Binding the YARHG domain-containing protein of Acinetobacter with a nanobody

Target sequence: MVLKSIAISSLVLAGFGSAYAADAQCDKLQQQKALIHAAHGYCFKDEDAKKKYGNSDCHTKKPKFSGPEAKRLAQIEEKEKELNCPKKDL

Starting nanobody (numbered sequentially along the chain): QVQLQESGGGLVQAGGSLRLSCAASGTLFSILLAGWYRQAPGKERELVASIITPRITDYADSVKGRFTISRDNAKNTVYLQMNSLKPEDTAVYYCAVLDLFSTDDIDDFDYWGQGTQVTVSS

Predicted complex (target, then binder):
Amino acid sequence: MVLKSIAISSLVLAGFGSAYAADAQCDKLQQQKALIHAAHGYCFKDEDAKKKYGNSDCHTKKPKFSGPEAKRLAQIEEKEKELNCPKKDL
Amino acid sequence: QVQLQESGGGLVQAGGSLRLSCAASGTLFSILLAGWYRQAPGKERELVASIITPRITDYADSVKGRFTISRDNAKNTVYLQMNSLKPEDTAVYYCAVLDLFSTDDIDDFDYWGQGTQVTVSS
Repeated sequence: MVLKSIAISSLVLAGFGSAYAADAQCDKLQQQKALIHAAHGYCFKDEDAKKKYGNSDCHTKKPKFSGPEAKRLAQIEEKEKELNCPKKDL
Repeated sequence: QVQLQESGGGLVQAGGSLRLSCAASGTLFSILLAGWYRQAPGKERELVASIITPRITDYADSVKGRFTISRDNAKNTVYLQMNSLKPEDTAVYYCAVLDLFSTDDIDDFDYWGQGTQVTVSS
């Protein structure tokens, strides 16, 4: 009984630690995508992004990215796939 | 490697003005996000202002209307114009930048400056 409770607590901590790290990475990657889009006047659908980046002055749903920006966005999307991040539209 | 150098701090009387500069040098590709933070003795570091573009800025409530953040991309430099200074603004001010090619996807900022002291006397 006591040994099972200790073992369960240890597994939960290790699992929570891993899950927390992946969640934080996914959130940061989403934020970086949003920052790159915001810099081009992207019209966000996400309500938190609308509030954060002032959606009233937006002017495109199809921003044109520079070569380096497109490369960074591709890196972000590949990392999101590797981490199995939740799919979330901008 | 990137280094951030703050300048423009000092001693000023209440009601006065200072302009802080943060010059980035090294292998920075382009600033995606920049911010100014401050830390008073015994207090936690707090965000003062942040900038993505000249039209997308954010400010702590305590500095709105008094402080203005700006950037010069050609010089890789970020500025904080501080007007109507109060003794409560006394702190070490730090600049921070996020590069387009972030080296750590978890942290909000890749690089931090060493800080510049601002002291506002009454």

All structures and effects on binding described here were computational predictions, and none was measured.

1. Predicted binding of the target after Leu32Thr + Leu98Ile deteriorated relative to the starting design, which remained the running best. The binder's Leu32, in CDR1, had packed against target Leu35 and Ile36, while Leu98, in CDR3, had only grazed Lys28, Gln32 and Leu35. The candidate could not be placed with confidence. A smaller, polar threonine may have covered the hydrophobic pair poorly, but the two edits could not be separated.

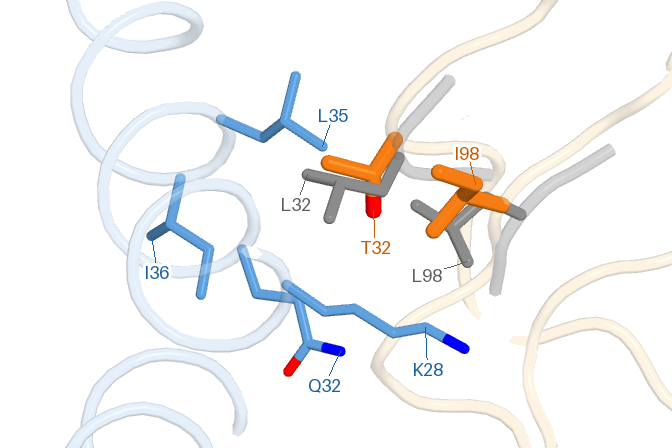
Leu32Thr + Leu98Ile near target Lys28, Gln32, Leu35 and Ile36, with old side chains gray, new ones orange and target residues blue. In every panel, a dashed line is a polar contact in that particular model; only those that persist from model to model count as bonds in the text.

2. Consider Leu98Glu + Ser102Lys, which was predicted to worsen binding greatly. Both CDR3 positions had been marginal contacts, Leu98 near target Lys28, Gln32 and Leu35, and Ser102 near Gln32 and Arg72. No reliable pose emerged. A carboxylate beside Leu35 or a positive charge beside Arg72 could each have been costly.

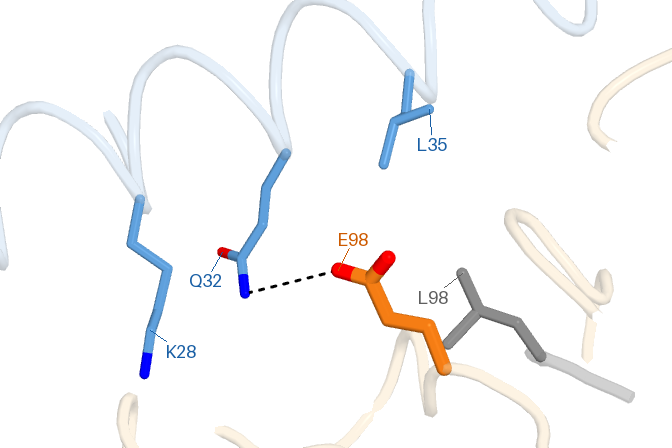
Leu98Glu beside target Lys28, Gln32 and Leu35.

3. With Ile52Tyr + Asp105Asn, predicted binding went down sharply. The binder's Ile52, in CDR2, had rested against target Leu35, Ala39 and Tyr53, and Asp105, in CDR3, had lain at the fringe of Lys28 and Lys79. The model found no convincing arrangement. Tyrosine may have been too bulky for the isoleucine's place, although the loss of an acid near two lysines was also a possible cause.

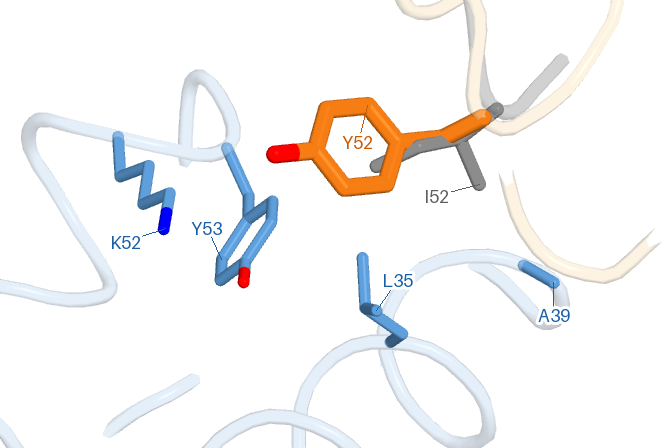
Ile52Tyr, laid onto the earlier design's pose, with target Leu35, Ala39, Lys52 and Tyr53.

4. Computed binding after Ile56Trp + Asp107Ser remained comparable, and the running best was unchanged. In CDR2, Ile56 had packed on target Ala38 and Tyr53. Tryptophan kept Tyr53 and formed a hydrogen bond to its backbone, but gave up Ala38, and the binder's Ile52 lost its own contact with Tyr53. These changes may have cancelled out. In CDR3, Ser107 preserved the aspartate's main-chain hydrogen bond to target Lys28.

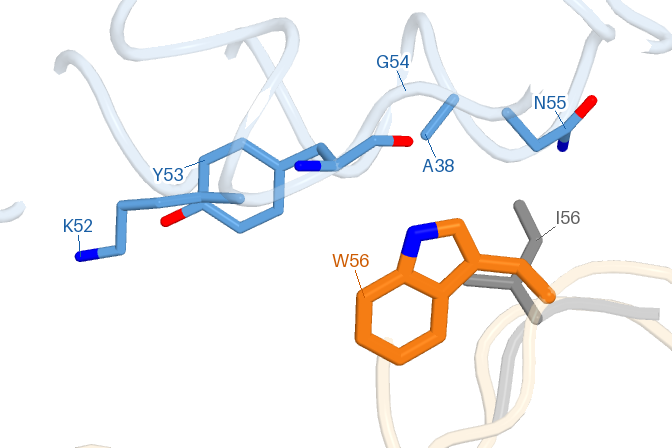
Ile56Trp among target Ala38, Lys52, Tyr53, Gly54 and Asn55.

5. Consider Ile52Tyr + Phe101His, which lowered expected binding by a wide margin. Besides replacing the isoleucine that lay on target Leu35, Ala39 and Tyr53, it put a smaller, more polar ring in place of a CDR3 phenylalanine that had covered Pro68, Lys71, Arg72 and Gln75. The pose was uncertain. Both candidates bearing Tyr52 had now fared badly, which cast suspicion on that edit without isolating it.

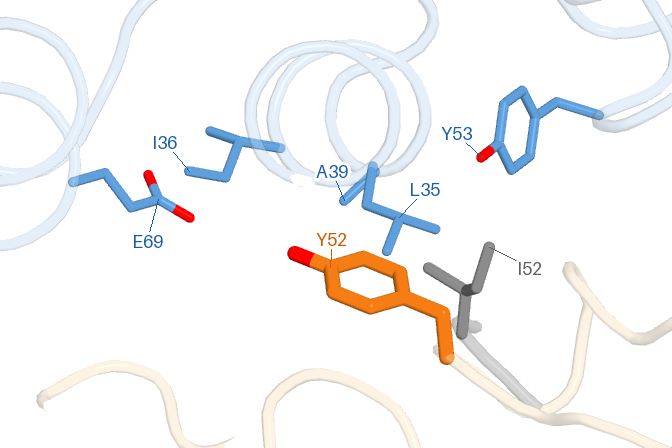
Ile52Tyr with target Leu35, Ile36, Ala39, Tyr53 and Glu69.

6. With Phe29Leu + Ser102Trp, modelled binding went down. The binder's Phe29, in CDR1, had packed on target Pro68, the kind of partner an aromatic ring often suits, and Ser102 had made only glancing contact with Gln32 and Arg72. Without a dependable pose, the loss of one ring could not be distinguished from crowding by the other.

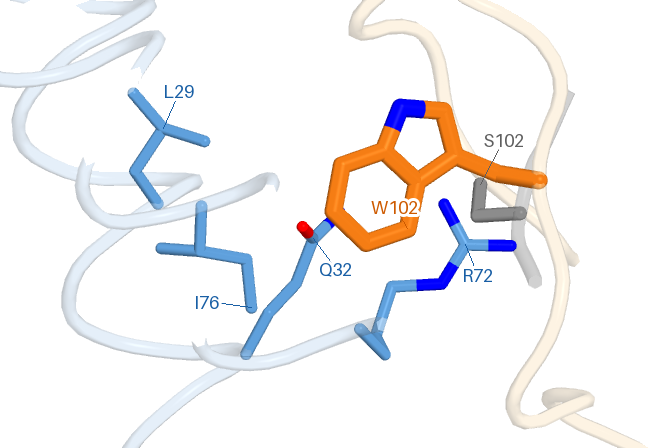
Ser102Trp near target Leu29, Gln32, Arg72 and Ile76.

7. Predicted binding after Ile106Leu + Asp108Glu improved, and this candidate became the running best. In CDR3, Ile106 had only brushed target Gln25 and Lys28, whereas leucine packed on Ala24 and Gln25. Asp108 had been a marginal neighbour of Lys28 and Gln31, whereas glutamate, one methylene longer, hydrogen-bonded to Gln31. Both edits kept their chemical class and seemed to fit the target helix more closely, though their separate shares were unknown.

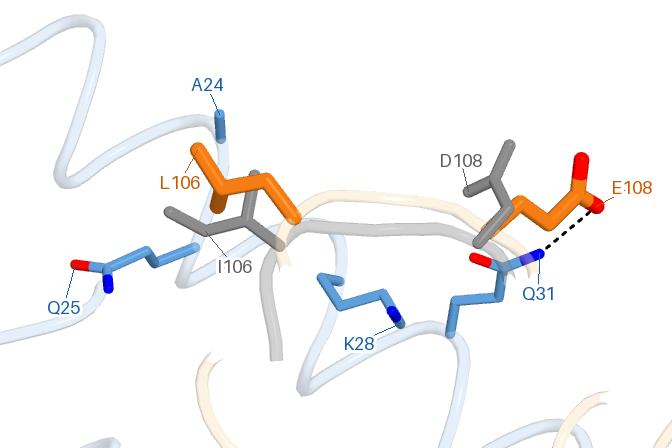
Ile106Leu + Asp108Glu alongside target Ala24, Gln25, Lys28 and Gln31.

8. Consider Leu98Val, which was computed to improve binding and was carried into the running best. Leucine had grazed target Lys28, Gln32 and Leu35, and valine grazed only Leu35. Elsewhere, the binder's Phe29 gained packing on Pro68, Ser102 packed on Gln32, and the backbone of Thr103 bonded to Lys28. Phe101 lost Lys71, and Ser102 lost a backbone bond to Arg72. The benefit was therefore probably indirect, with a smaller hydrophobic side chain letting CDR3 settle differently.

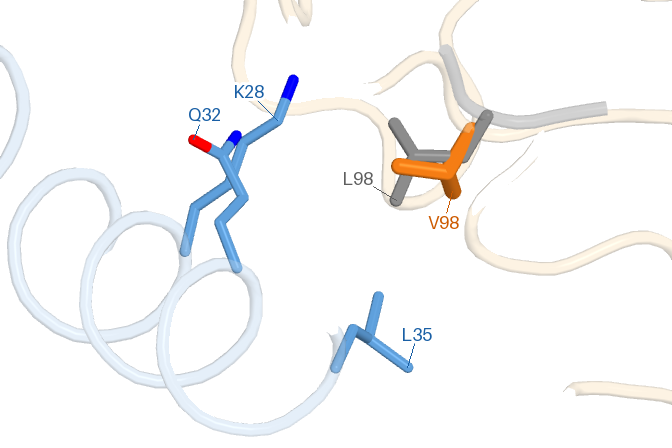
Leu98Val next to target Lys28, Gln32 and Leu35.

9. With Leu32Asn, predicted binding went down steeply. The binder's leucine had packed on target Leu35 and Ile36, and with asparagine no trustworthy pose remained. As a lone edit, this showed that position 32 mattered. An amide is close to leucine in size but needs hydrogen-bond partners, which two aliphatic side chains could not have supplied.

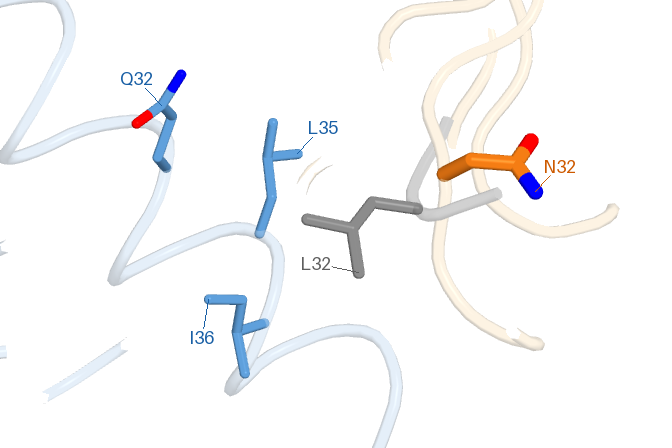
Leu32Asn facing target Gln32, Leu35 and Ile36.

10. Modelled binding after Phe101Tyr + Asp105Tyr improved, and both edits joined the running best. Asp105 had by then held target Lys28 through a salt bridge and a backbone hydrogen bond. Tyrosine gave these up, but packed on Gln25, Lys28, Leu29, Arg72 and Lys79 and hydrogen-bonded to Arg72. Tyr101 kept the phenylalanine's contact with Pro68 but not with Arg72. The binder's Val98 now packed on Leu35, Phe29 left Pro68, and Ser102 traded its earlier Gln32 contacts for backbone bonds to Gln32 and Arg72. Tyr105 was the likelier source of the gain, since a ring can lie against the long aliphatic stems of lysine and arginine, but neither edit was tested alone.

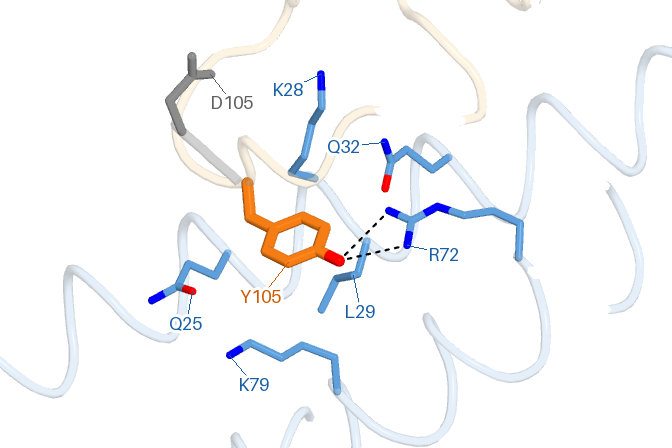
Asp105Tyr, with the old binder laid onto the new pose, among target Gln25, Lys28, Leu29, Gln32, Arg72 and Lys79.

11. Consider Val98Ile + Tyr105Gly, which was predicted to worsen binding. The binder's Ile98 packed on target Leu35 as valine had. Glycine, however, surrendered the tyrosine's broad packing and its bond to Arg72, leaving only a faint contact with Lys28. The binder's Leu106 picked up Ala24, evidently too little to compensate. The contacts pointed to the missing ring, although isoleucine could have contributed.

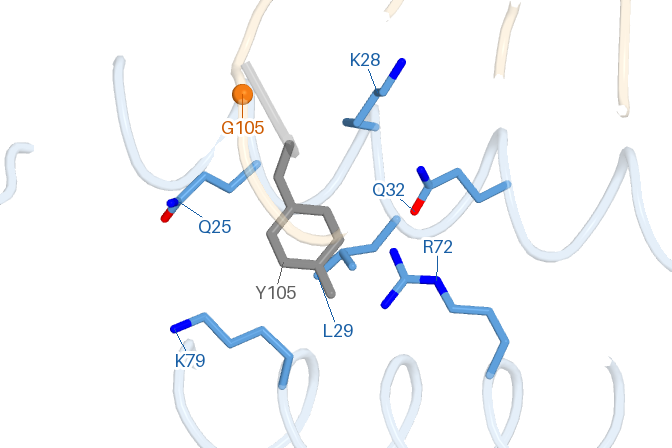
Tyr105Gly with target Gln25, Lys28, Leu29, Gln32, Arg72 and Lys79.

12. With Leu32Ile + Ile56Arg, computed binding went down a long way. The binder's Ile32 kept target Leu35 and Ile36 and added Ala39. Arg56 bonded to the backbone of Tyr53 but lost the isoleucine's packing on Ala38, Tyr53 and Asn55. The binder's Thr53 also lost Ala39, and Leu100 lost Pro68 and Glu69, while Glu108 gained a backbone bond to Gln31. The new hydrogen bonds apparently did not repay the packing lost in CDR2 and CDR3.

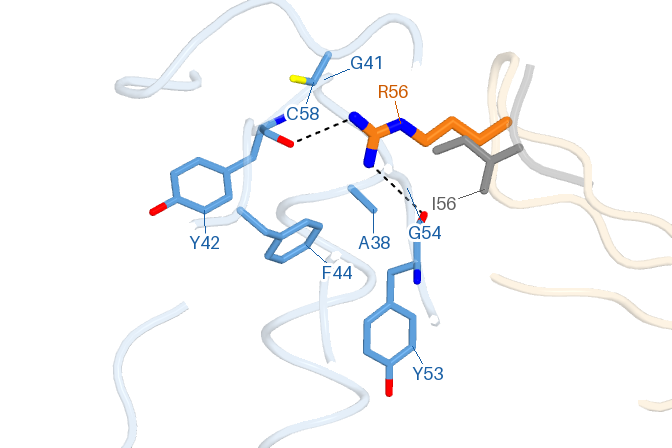
Ile56Arg near target Ala38, Tyr42, Phe44 and Tyr53.

13. Expected binding after Pro54Gly + Ile56Arg deteriorated severely. In CDR2, Pro54 had made no steady contact, and glycine only skimmed target Ala38 and Ala39. Arg56 left Ala38 and Asn55, packed on Tyr53 and Gly54 of the target, and bonded to the backbone of Lys51 and Lys52. The binder's Arg55 exchanged its salt bridge with Asp57 for packing on Ala38 and bonds to the backbone of Ala38 and Tyr42. Despite these new contacts, the rearranged loop seemed to suit the target less well.

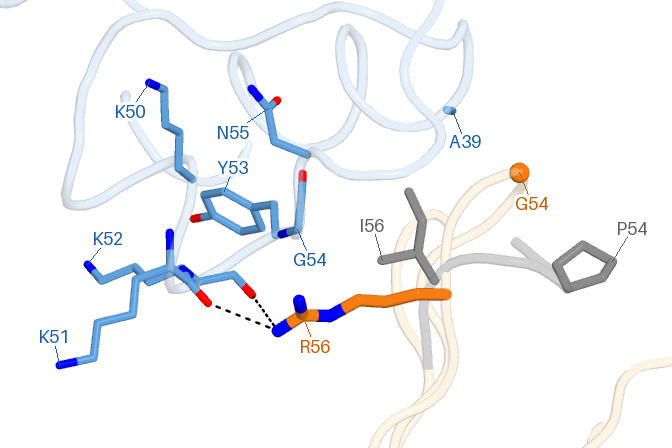
Pro54Gly + Ile56Arg with target Ala39, Lys51, Lys52, Tyr53, Gly54 and Asn55.

14. Consider Asp107Ser, which left predicted binding about where it was and was not carried forward. Serine retained the main-chain hydrogen bond to target Lys28, and the binder's Asp99 gained a backbone bond to Gln32. Because position 107 engaged the target through its backbone, its carboxylate appeared dispensable.

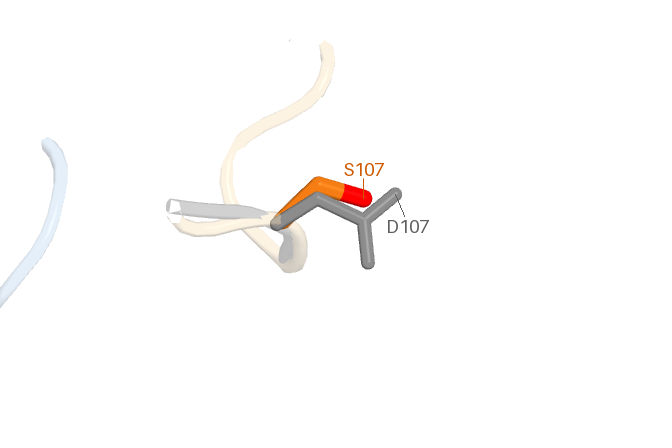
Asp107Ser, with no target residue close enough to be drawn.

15. With Leu32Ile + Ser102Thr, modelled binding went down drastically. The binder's Ile32 kept target Leu35 but lost Ile36, and Thr102 kept the backbone bond to Arg72 but lost the one to Gln32. The binder's Ile52 gained Ala39. Both edits added a branch next to the backbone, which may have disturbed the local fit. Both Ile32 candidates had suffered large losses, though each carried a second edit.

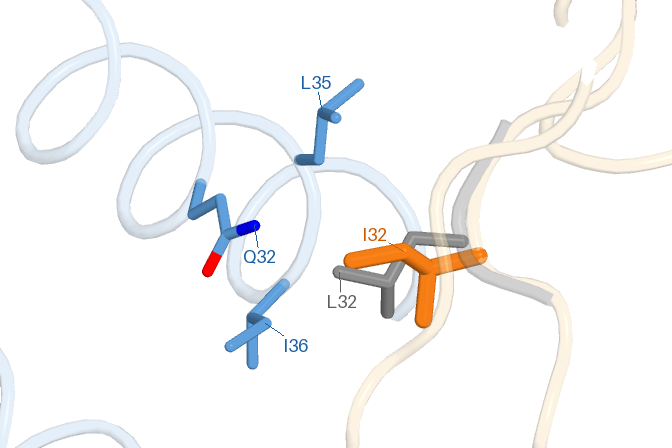
Leu32Ile opposite target Gln32, Leu35 and Ile36.

16. Predicted binding after Leu32Glu + Tyr101Ile deteriorated greatly, and the pose shifted. The binder's Glu32 held target Leu35 but not Ile36. Whereas Tyr101 had packed only on Pro68, Ile101 spread over Ile36, Pro68, Glu69 and Arg72. It effectively took the place of the binder's Leu100, which lost Pro68, Glu69 and Arg72 and moved onto Leu35. The binder's Thr103 gained a backbone bond to Arg72, and framework Tyr37 met target Ile8. A charge against the hydrophobic patch was a plausible cause, but so was the displacement of CDR3.

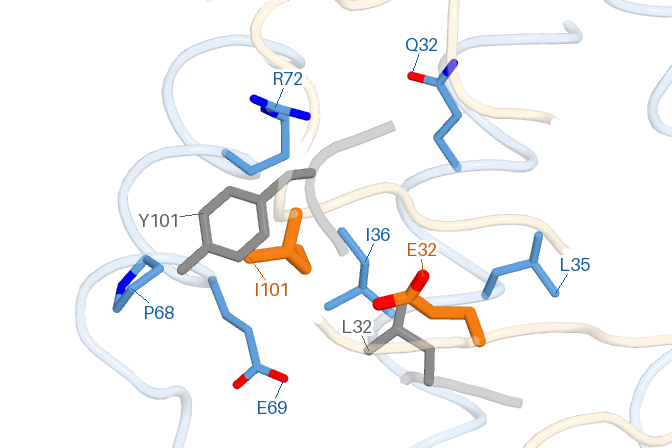
Leu32Glu + Tyr101Ile with target Gln32, Leu35, Ile36, Pro68, Glu69 and Arg72.

17. Consider Pro54Gly + Asp107Ser, which was computed to worsen binding. Neither proline nor glycine at binder position 54 touched the target steadily, and Ser107 kept the backbone bond to Lys28, so the contacts offered no explanation. Since Asp107Ser alone had been neutral, the glycine was the likelier cause.

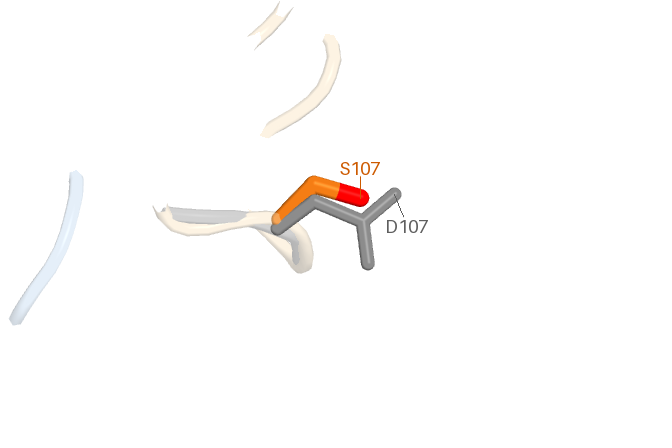
Asp107Ser, shown without target residues because none lay close enough.

18. With Pro54Gly alone, predicted binding went down sharply. Position 54 again made no steady contact, yet the binder's Arg55 lost its salt bridge with target Asp57, and Leu100 lost Pro68. Proline restricts the backbone and glycine frees it, so Pro54 probably held CDR2 in a shape that presented its neighbours to the target. Why the loss had been smaller alongside Asp107Ser was unclear.

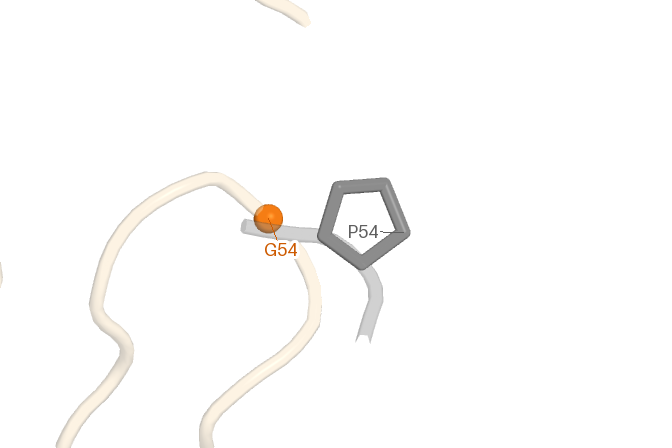
Pro54Gly, with no target residue near enough to be shown.

The best design overall was candidate 10, which carried Leu98Val + Phe101Tyr + Asp105Tyr + Ile106Leu + Asp108Glu, all in CDR3. Its interface was modelled with confidence, and its predicted binding was far better than that of the starting design.

Final sequence: QVQLQESGGGLVQAGGSLRLSCAASGTLFSILLAGWYRQAPGKERELVASIITPRITDYADSVKGRFTISRDNAKNTVYLQMNSLKPEDTAVYYCAVVDLYSTDYLDEFDYWGQGTQVTVSS

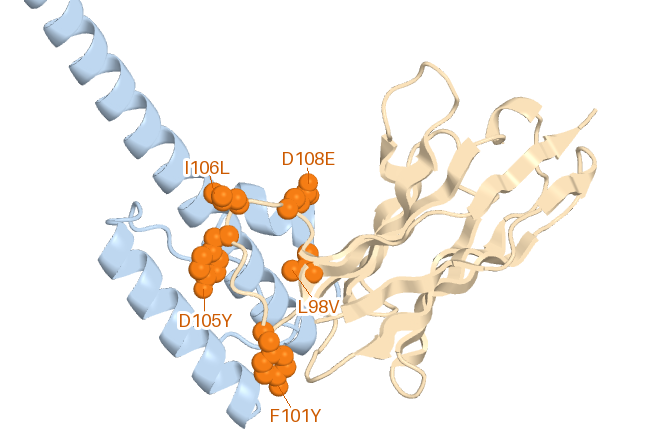
The whole final complex, with the target pale blue, the binder pale orange and the side chains that differ from the start as orange spheres.

The predictions favored aliphatic packing on the target's helical patch of Leu35, Ile36, Ala38 and Ala39 and on nearby Tyr53. The binder supplied it through Leu32, Leu33, Ile52, Ile56 and a compact Val98, with Thr53 resting on Ala39. Leucine fared best at position 32, where every candidate with a replacement was predicted to bind less well. In CDR2, the predictions also favored a rigid Pro54, next to the Arg55 that paired with target Asp57.

In CDR3, the favored arrangement placed Leu100 across target Ile36, Pro68, Glu69 and Arg72, an aromatic residue at 101 on Pro68, and a small serine at 102 whose backbone bonded to Gln32 and Arg72. Tyr105 spanned Gln25, Lys28, Leu29, Arg72 and Lys79, and Leu106 lay on Gln25. Target Lys28 was held by the backbone of residues 107 and 108 and by a salt bridge from Asp110, with either aspartate or serine tolerated at 107.

The predictions argued most directly against asparagine at binder position 32 and glycine at 54. On the weaker evidence of paired edits, they also disfavored tyrosine at 52, arginine at 56, glutamate at 98, larger side chains at 102, and removal of the ring at 101 or 105.